Q: What chemical problem does this site pose?

A: The target, a beta-lactamase from Sulfurovum riftiae, offers a mostly helical surface where aliphatic and aromatic side chains lie among charged and polar ones. A binder has to cover the greasy parts without stranding polar groups away from water. Every structure and outcome discussed here is computed, and none is measured.

Q: The target sequence is: MFMLEFVPLILTGEIVKKRVLALLIVGIVSNINADAFQNAEKACNEGKGRECLFVGSWYMSGKHVKQDSVKAAEFFSKACEFGAAIGCYNLGNMYARGEGVKHLPGKAKQLFKKACEGGIENACYNYKIVNQ

The starting design, a 94-residue minibinder, is: SILPILIFLLQDTDESFEKAQRSLKELGEEAVRRGDNIALSLSIDAQETLKRIHRLRQRRKRRGGADGEDDKADAAAVEDDEEFLARLVVNIVN

This is the structural model for those sequences.
Amino acid sequence: MFMLEFVPLILTGEIVKKRVLALLIVGIVSNINADAFQNAEKACNEGKGRECLFVGSWYMSGKHVKQDSVKAAEFFSKACEFGAAIGCYNLGNMYARGEGVKHLPGKAKQLFKKACEGGIENACYNYKIVNQ
Amino acid sequence: SILPILIFLLQDTDESFEKAQRSLKELGEEAVRRGDNIALSLSIDAQETLKRIHRLRQRRKRRGGADGEDDKADAAAVEDDEEFLARLVVNIVN
Repeated sequence: MFMLEFVPLILTGEIVKKRVLALLIVGIVSNINADAFQNAEKACNEGKGRECLFVGSWYMSGKHVKQDSVKAAEFFSKACEFGAAIGCYNLGNMYARGEGVKHLPGKAKQLFKKACEGGIENACYNYKIVNQ
Repeated sequence: SILPILIFLLQDTDESFEKAQRSLKELGEEAVRRGDNIALSLSIDAQETLKRIHRLRQRRKRRGGADGEDDKADAAAVEDDEEFLARLVVNIVN
């Protein structure tokens, strides 16, 4: 009985270990690959919103590229356009603060509404508190 | 700690889901404390992705492996979301 419990776990564990290792390798390679930024930027320009999110994040952090909030806002705008709702949330925060873009609370509110409709609960809160 | 998130990728249980949710919330709280607004937003996206994976896994269980084309689509969506979740976590902690 307990041997039956160990056998499925061992077999599942080997397959799942390979799956988890592959996922970690993909995440590590995408972060440390010298071409990681260029590949993500190319995929973003092809309409892949998740890639636009990472490019914008790297411009904000200065990882892989020199920090540039103006460029970050541009890529978060693309992420938002391509359906990555967290990109709308990030861009909304930037407009609310005037970071990399002009301080435009009305535009921030619009972006928070869009992110909220996309399921980002924190954006629903920000939409309520950004008056007018 | 990211360990509960890795366990969730390994195991399809409500317990692993709940622990991974707490782990992602903790990562977001740490991001707030260090003023890392990008890590915070990535943690929010990771939480949304985690919920989507769990929902898709539950739908596949209710089918019992039947309906080949719909199940294949759900399997592909799960794999895409699992890969995205792993990339998000790496970007939060690096």

How do they meet?

A: Mainly through the binder's third and fourth helices. The third lies across target Met60, Ile86 and Tyr89, and the fourth along target Leu23, Arg50 and Phe54. Each mutant is compared with the incumbent, the best design so far, and all mutations are in the binder.

Q: What happens with Ile44→Lys?

A: It comes out far behind in the prediction. In the third helix, Ile44 rests against target Ile86, Tyr89 and Asn122. Lysine finds no lasting partner, and the binder settles in a different position. A charged tip is probably a poor substitute for branched hydrocarbon on this largely nonpolar patch.

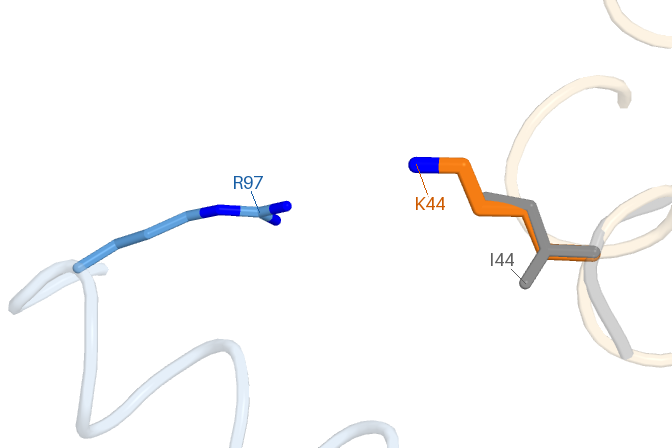
Ile44→Lys with target Arg97, the old binder laid onto the new pose, with the old side chain gray, the new one orange and target residues blue. The close-ups each come from a single predicted structure, whose polar contacts are dashed; the text follows the consensus of the predictions, so the two can differ.

Q: And Ile44→Val + Val90→Leu?

A: The prediction puts this mutant behind. Valine, one carbon shorter, only grazes the three target residues that Ile44 covers. In the fourth helix, Leu90 keeps valine's contact with target Gly27 but loses Asn31. Both positions give up packing, so either could be responsible.

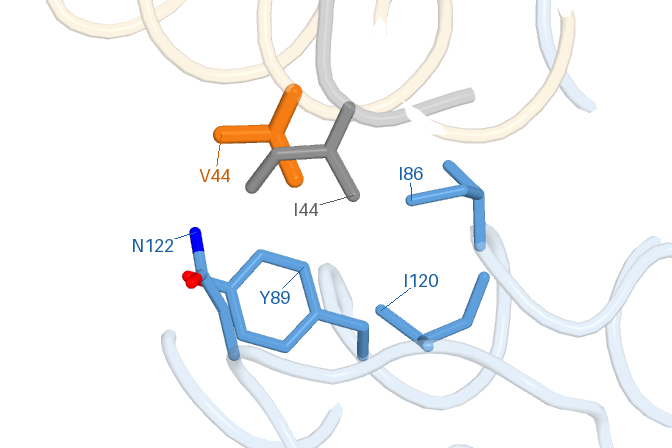
Ile44→Val with target Ile86, Tyr89, Ile120 and Asn122.

Q: What about Asn37→Arg?

A: It comes out ahead in the prediction and becomes the incumbent. Asn37, in the third helix, hardly reaches target Arg97. The longer arginine lies against that residue and forms a salt bridge with target Glu99, which may offset having two positive charges close together. These contacts could help, though they do not establish the cause of the gain.

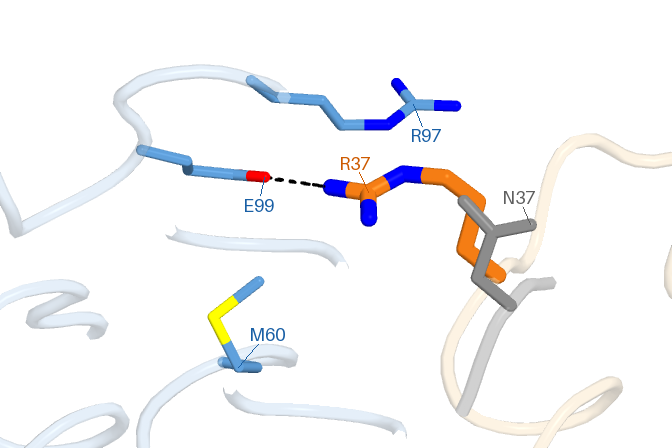
Asn37→Arg with target Met60, Arg97 and Glu99.

Q: How does Ser41→Leu + Arg57→Asp fare?

A: It falls far behind in the prediction. Ser41, in the third helix, touches target Tyr89 and hydrogen-bonds to Asn90. Leucine still meets Asn90 but cannot make that bond, and binder Arg37 and Ile44 each lose a packing contact. Binder position 57 has no consistent target partner as either residue. Bulk replacing a hydroxyl is a plausible cause, but the charge reversal could affect the binder itself.

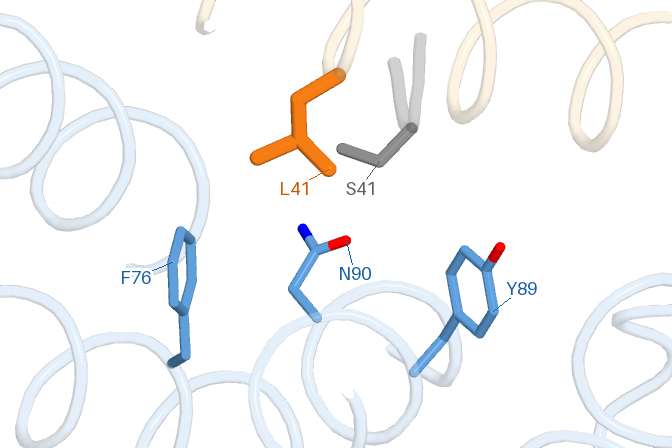
Ser41→Leu with target Phe76, Tyr89 and Asn90.

Q: What does Leu6→Ile do?

A: The prediction has it about level, so the incumbent stays. In the incumbent, this first-helix leucine has no regular contact with the target, and isoleucine merely brushes target Ala22.

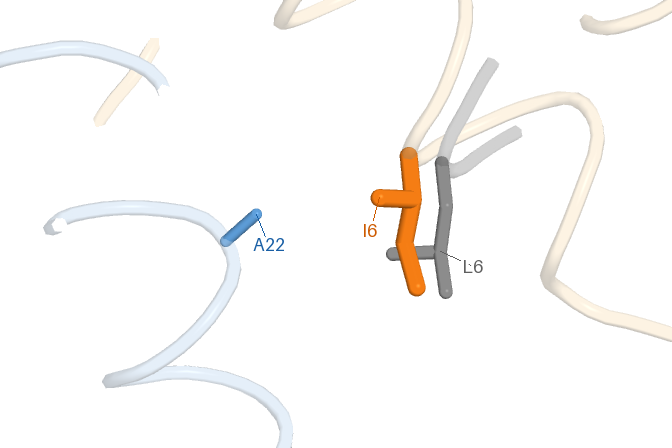
Leu6→Ile with target Ala22.

Q: And Leu6→Ile + Asp45→Ala?

A: This pair comes out ahead in the prediction and joins Arg37 in the new incumbent. Ile6 now nestles against target Phe6 and Leu24. In the third helix, Ala45 touches target Ile86 just as aspartate does, but without holding a carboxylate against hydrocarbon, which likely spares the cost of stripping water from a charge. Since Leu6→Ile alone makes little difference, the evidence points to Asp45→Ala, by itself or in cooperation with Ile6.

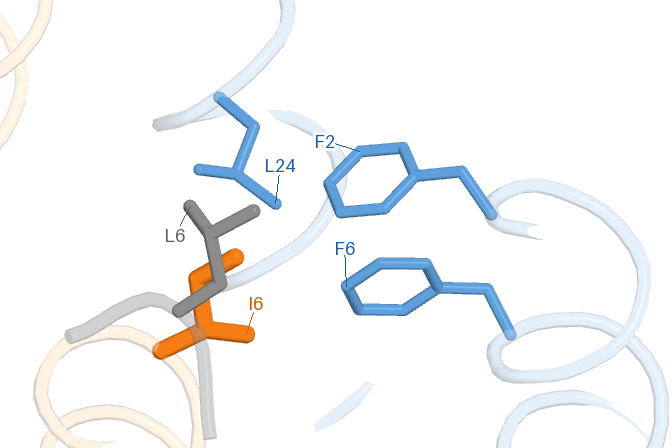
Leu6→Ile with target Phe2, Phe6 and Leu24.

Q: What comes of Phe84→Met + Leu88→Asn?

A: The mutant lands far behind in the prediction. In the incumbent's fourth helix, Phe84 lies against target Arg50, Leu53 and Phe54, and Leu88 also covers Phe54. With a flexible chain replacing the ring and an amide replacing the leucine, the binder cannot be placed reliably at all. Disrupting this nonpolar cluster is the likely reason, though the two effects cannot be separated.

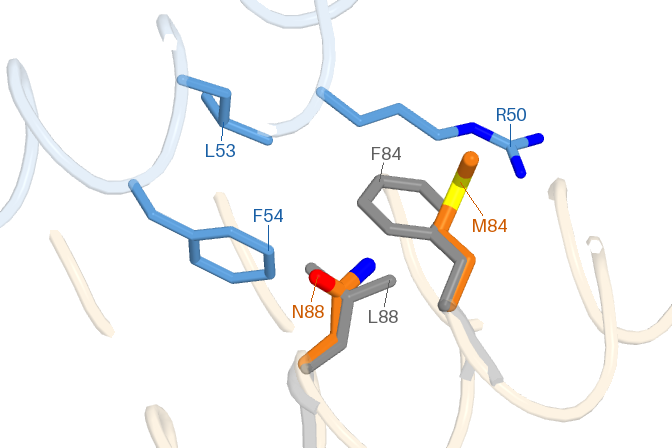
Phe84→Met + Leu88→Asn with target Arg50, Leu53 and Phe54, the mutant laid onto the earlier design's pose.

Q: What about Leu10→Trp?

A: It neither gains nor loses appreciably in the prediction and is not kept. Leu10, in the first helix, touches target Leu9 and Val20, whereas tryptophan settles on nothing. That packing appears to contribute little.

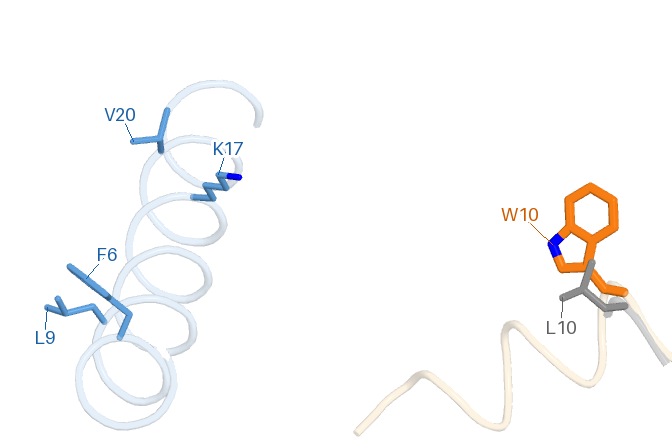
Leu10→Trp with target Phe6, Leu9, Lys17 and Val20.

Q: How does Arg37→His compare?

A: The two are roughly even in the prediction, and arginine stays. Histidine gives up both the contact with target Arg97 and the salt bridge to Glu99. The bridge therefore looks dispensable in this design, and the contacts do not fully explain arginine's earlier advantage over asparagine.

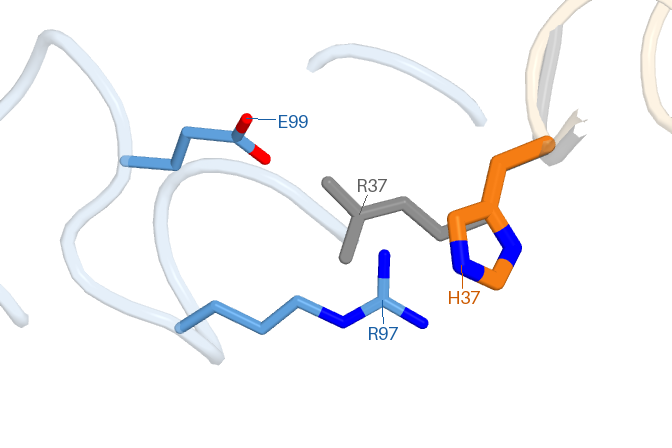
Arg37→His with target Arg97 and Glu99.

Q: And Asn94→Val?

A: The prediction shows no real change, so the incumbent holds. Asn94, the binder's last residue, sits in a loop and makes a backbone hydrogen bond with target Lys63. Valine exchanges that for nonpolar contact with target Asn31, apparently an even trade.

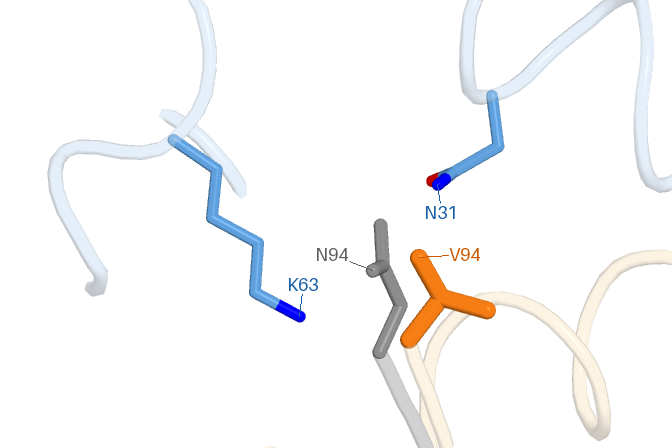
Asn94→Val with target Asn31 and Lys63.

Q: What happens with Leu10→Asn?

A: It draws level in the prediction and is left aside. Asparagine loses target Leu9, keeps Val20 and adds hydrogen bonds to the backbone of Ile15 and Lys17. Such bonds may only replace ones otherwise made with water. With leucine, tryptophan and asparagine faring alike, binder position 10 seems permissive.

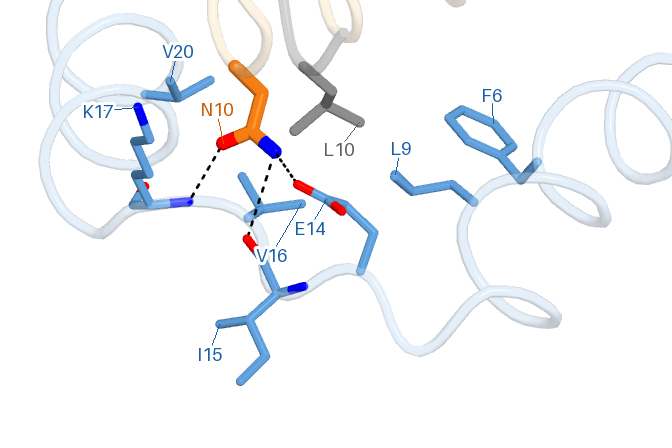
Leu10→Asn with target Phe6, Leu9, Glu14, Ile15, Val16, Lys17 and Val20.

Q: What about Ala45→Gly + Val90→Ile?

A: Mutant and incumbent are about tied in the prediction, and neither mutation is kept. Glycine almost loses alanine's contact with target Ile86, while Ile90 retains target Gly27 and Asn31 and adds Ile28. A loss and a gain might cancel, or both might be negligible.

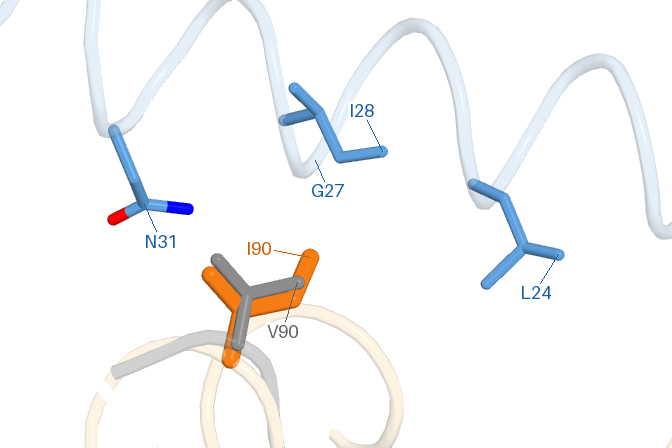
Val90→Ile with target Leu24, Gly27, Ile28 and Asn31.

Q: How does Phe84→Leu + Asn94→Tyr turn out?

A: Far behind in the prediction. Leu84 still touches target Arg50 and Phe54 but no longer reaches Leu53. Tyr94 keeps the backbone bond with target Lys63 and adds packing against Asn31, Ile32 and Lys63. Because the binder's end tolerates valine, the missing ring at 84 is the likelier cause, although tyrosine is not cleared.

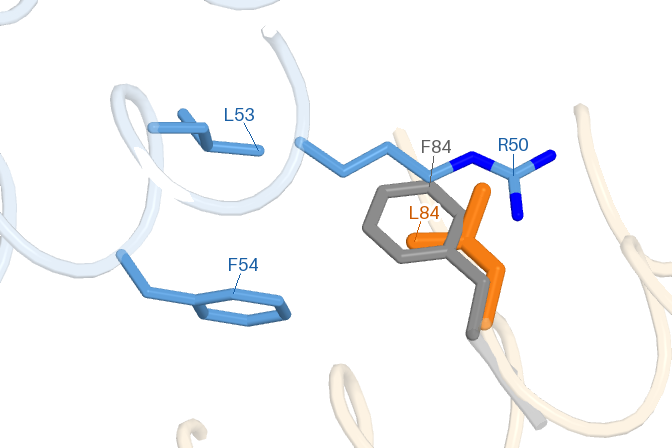
Phe84→Leu with target Arg50, Leu53 and Phe54.

Q: And Ile6→Leu + Phe84→Asp?

A: In the prediction, this mutant trails by a wide margin. Asp84 forms a salt bridge with target Arg50 but abandons Leu53 and Phe54. Leu6 loses isoleucine's contacts with target Phe6 and Leu24, and the whole binder moves. Leucine and isoleucine fare alike in the earlier comparison, which suggests that the ion pair cannot replace the ring's packing.

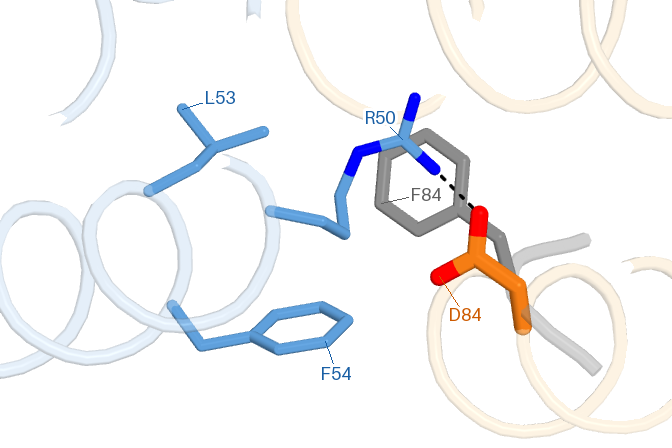
Phe84→Asp with target Arg50, Leu53 and Phe54.

Q: What does Ile6→Ala + Arg87→Val do?

A: It keeps pace in the prediction without displacing the incumbent. Ala6 lets go of target Phe6 and Leu24. In the fourth helix, Val87 keeps arginine's contact with target Phe54 but loses its hydrogen bond to Ser30 and salt bridge with Glu51, and the binder repositions. Those lost interactions may be worth little, or the new placement may compensate.

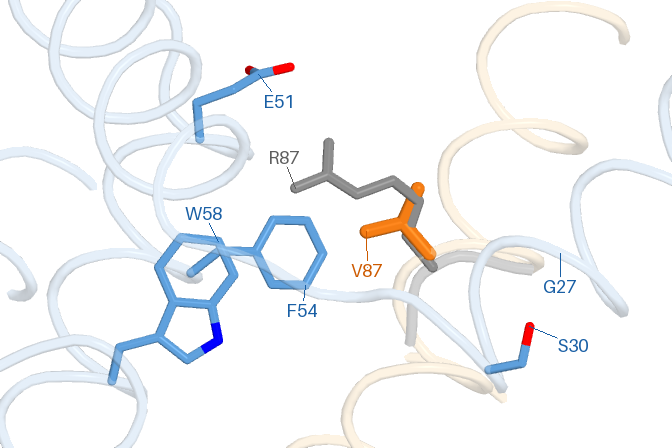
Arg87→Val with target Gly27, Ser30, Glu51, Phe54 and Trp58.

Q: What about Phe84→Trp?

A: It comes out behind in the prediction. Tryptophan meets the same target residues as phenylalanine, Arg50, Leu53 and Phe54. Elsewhere, binder Asp80 loses its backbone bond with target Arg50, and binder Ile6 and Arg87 each lose a contact. The larger ring may fit less well, though its own contacts do not explain the drop.

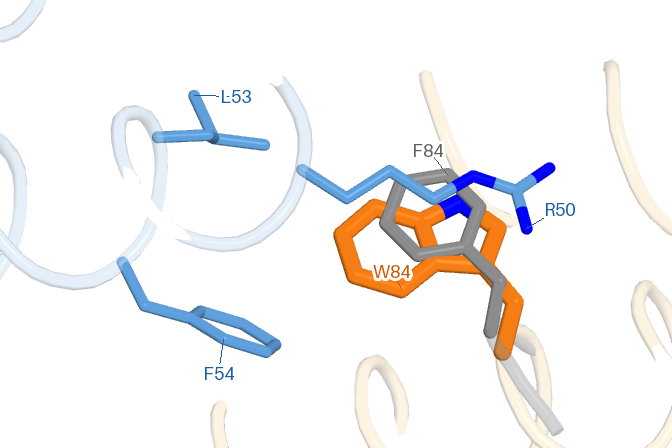
Phe84→Trp with target Arg50, Leu53 and Phe54.

Q: Which design is best overall?

A: The one carrying Leu6→Ile + Asn37→Arg + Asp45→Ala. It comes out far ahead of the start in the prediction, with a confidently modelled interface. Its sequence is: SILPIIIFLLQDTDESFEKAQRSLKELGEEAVRRGDRIALSLSIAAQETLKRIHRLRQRRKRRGGADGEDDKADAAAVEDDEEFLARLVVNIVN

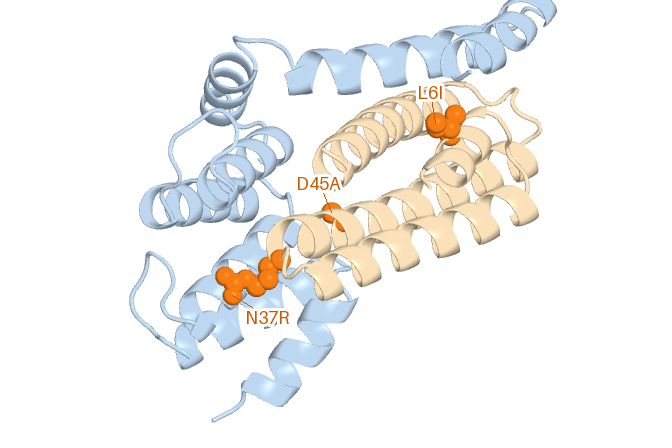
The whole final complex, with the target pale blue, the binder pale orange and the side chains that differ from the start as orange spheres.

Q: What does this target want from a binder?

A: The predictions favor well-fitted nonpolar side chains on two patches. Against target Arg50, Leu53 and Phe54, they favor phenylalanine at binder position 84, with Leu88 alongside. Every mutant replacing that phenylalanine falls behind, though only tryptophan is tried alone. Around target Ile86 and Tyr89, they favor isoleucine at binder 44 and a small, uncharged residue at 45. Binder Ser41, bonded to target Asn90, looks worth keeping, on the evidence of one double mutant.

Near target Arg97 and Glu99, the predictions favor arginine at binder 37 over asparagine, with histidine doing about as well. Binder positions 6, 10, 87 and 94 appear more forgiving. The changes to avoid are putting charge against the nonpolar patches, resizing the ring at 84, and giving up central packing for a salt bridge.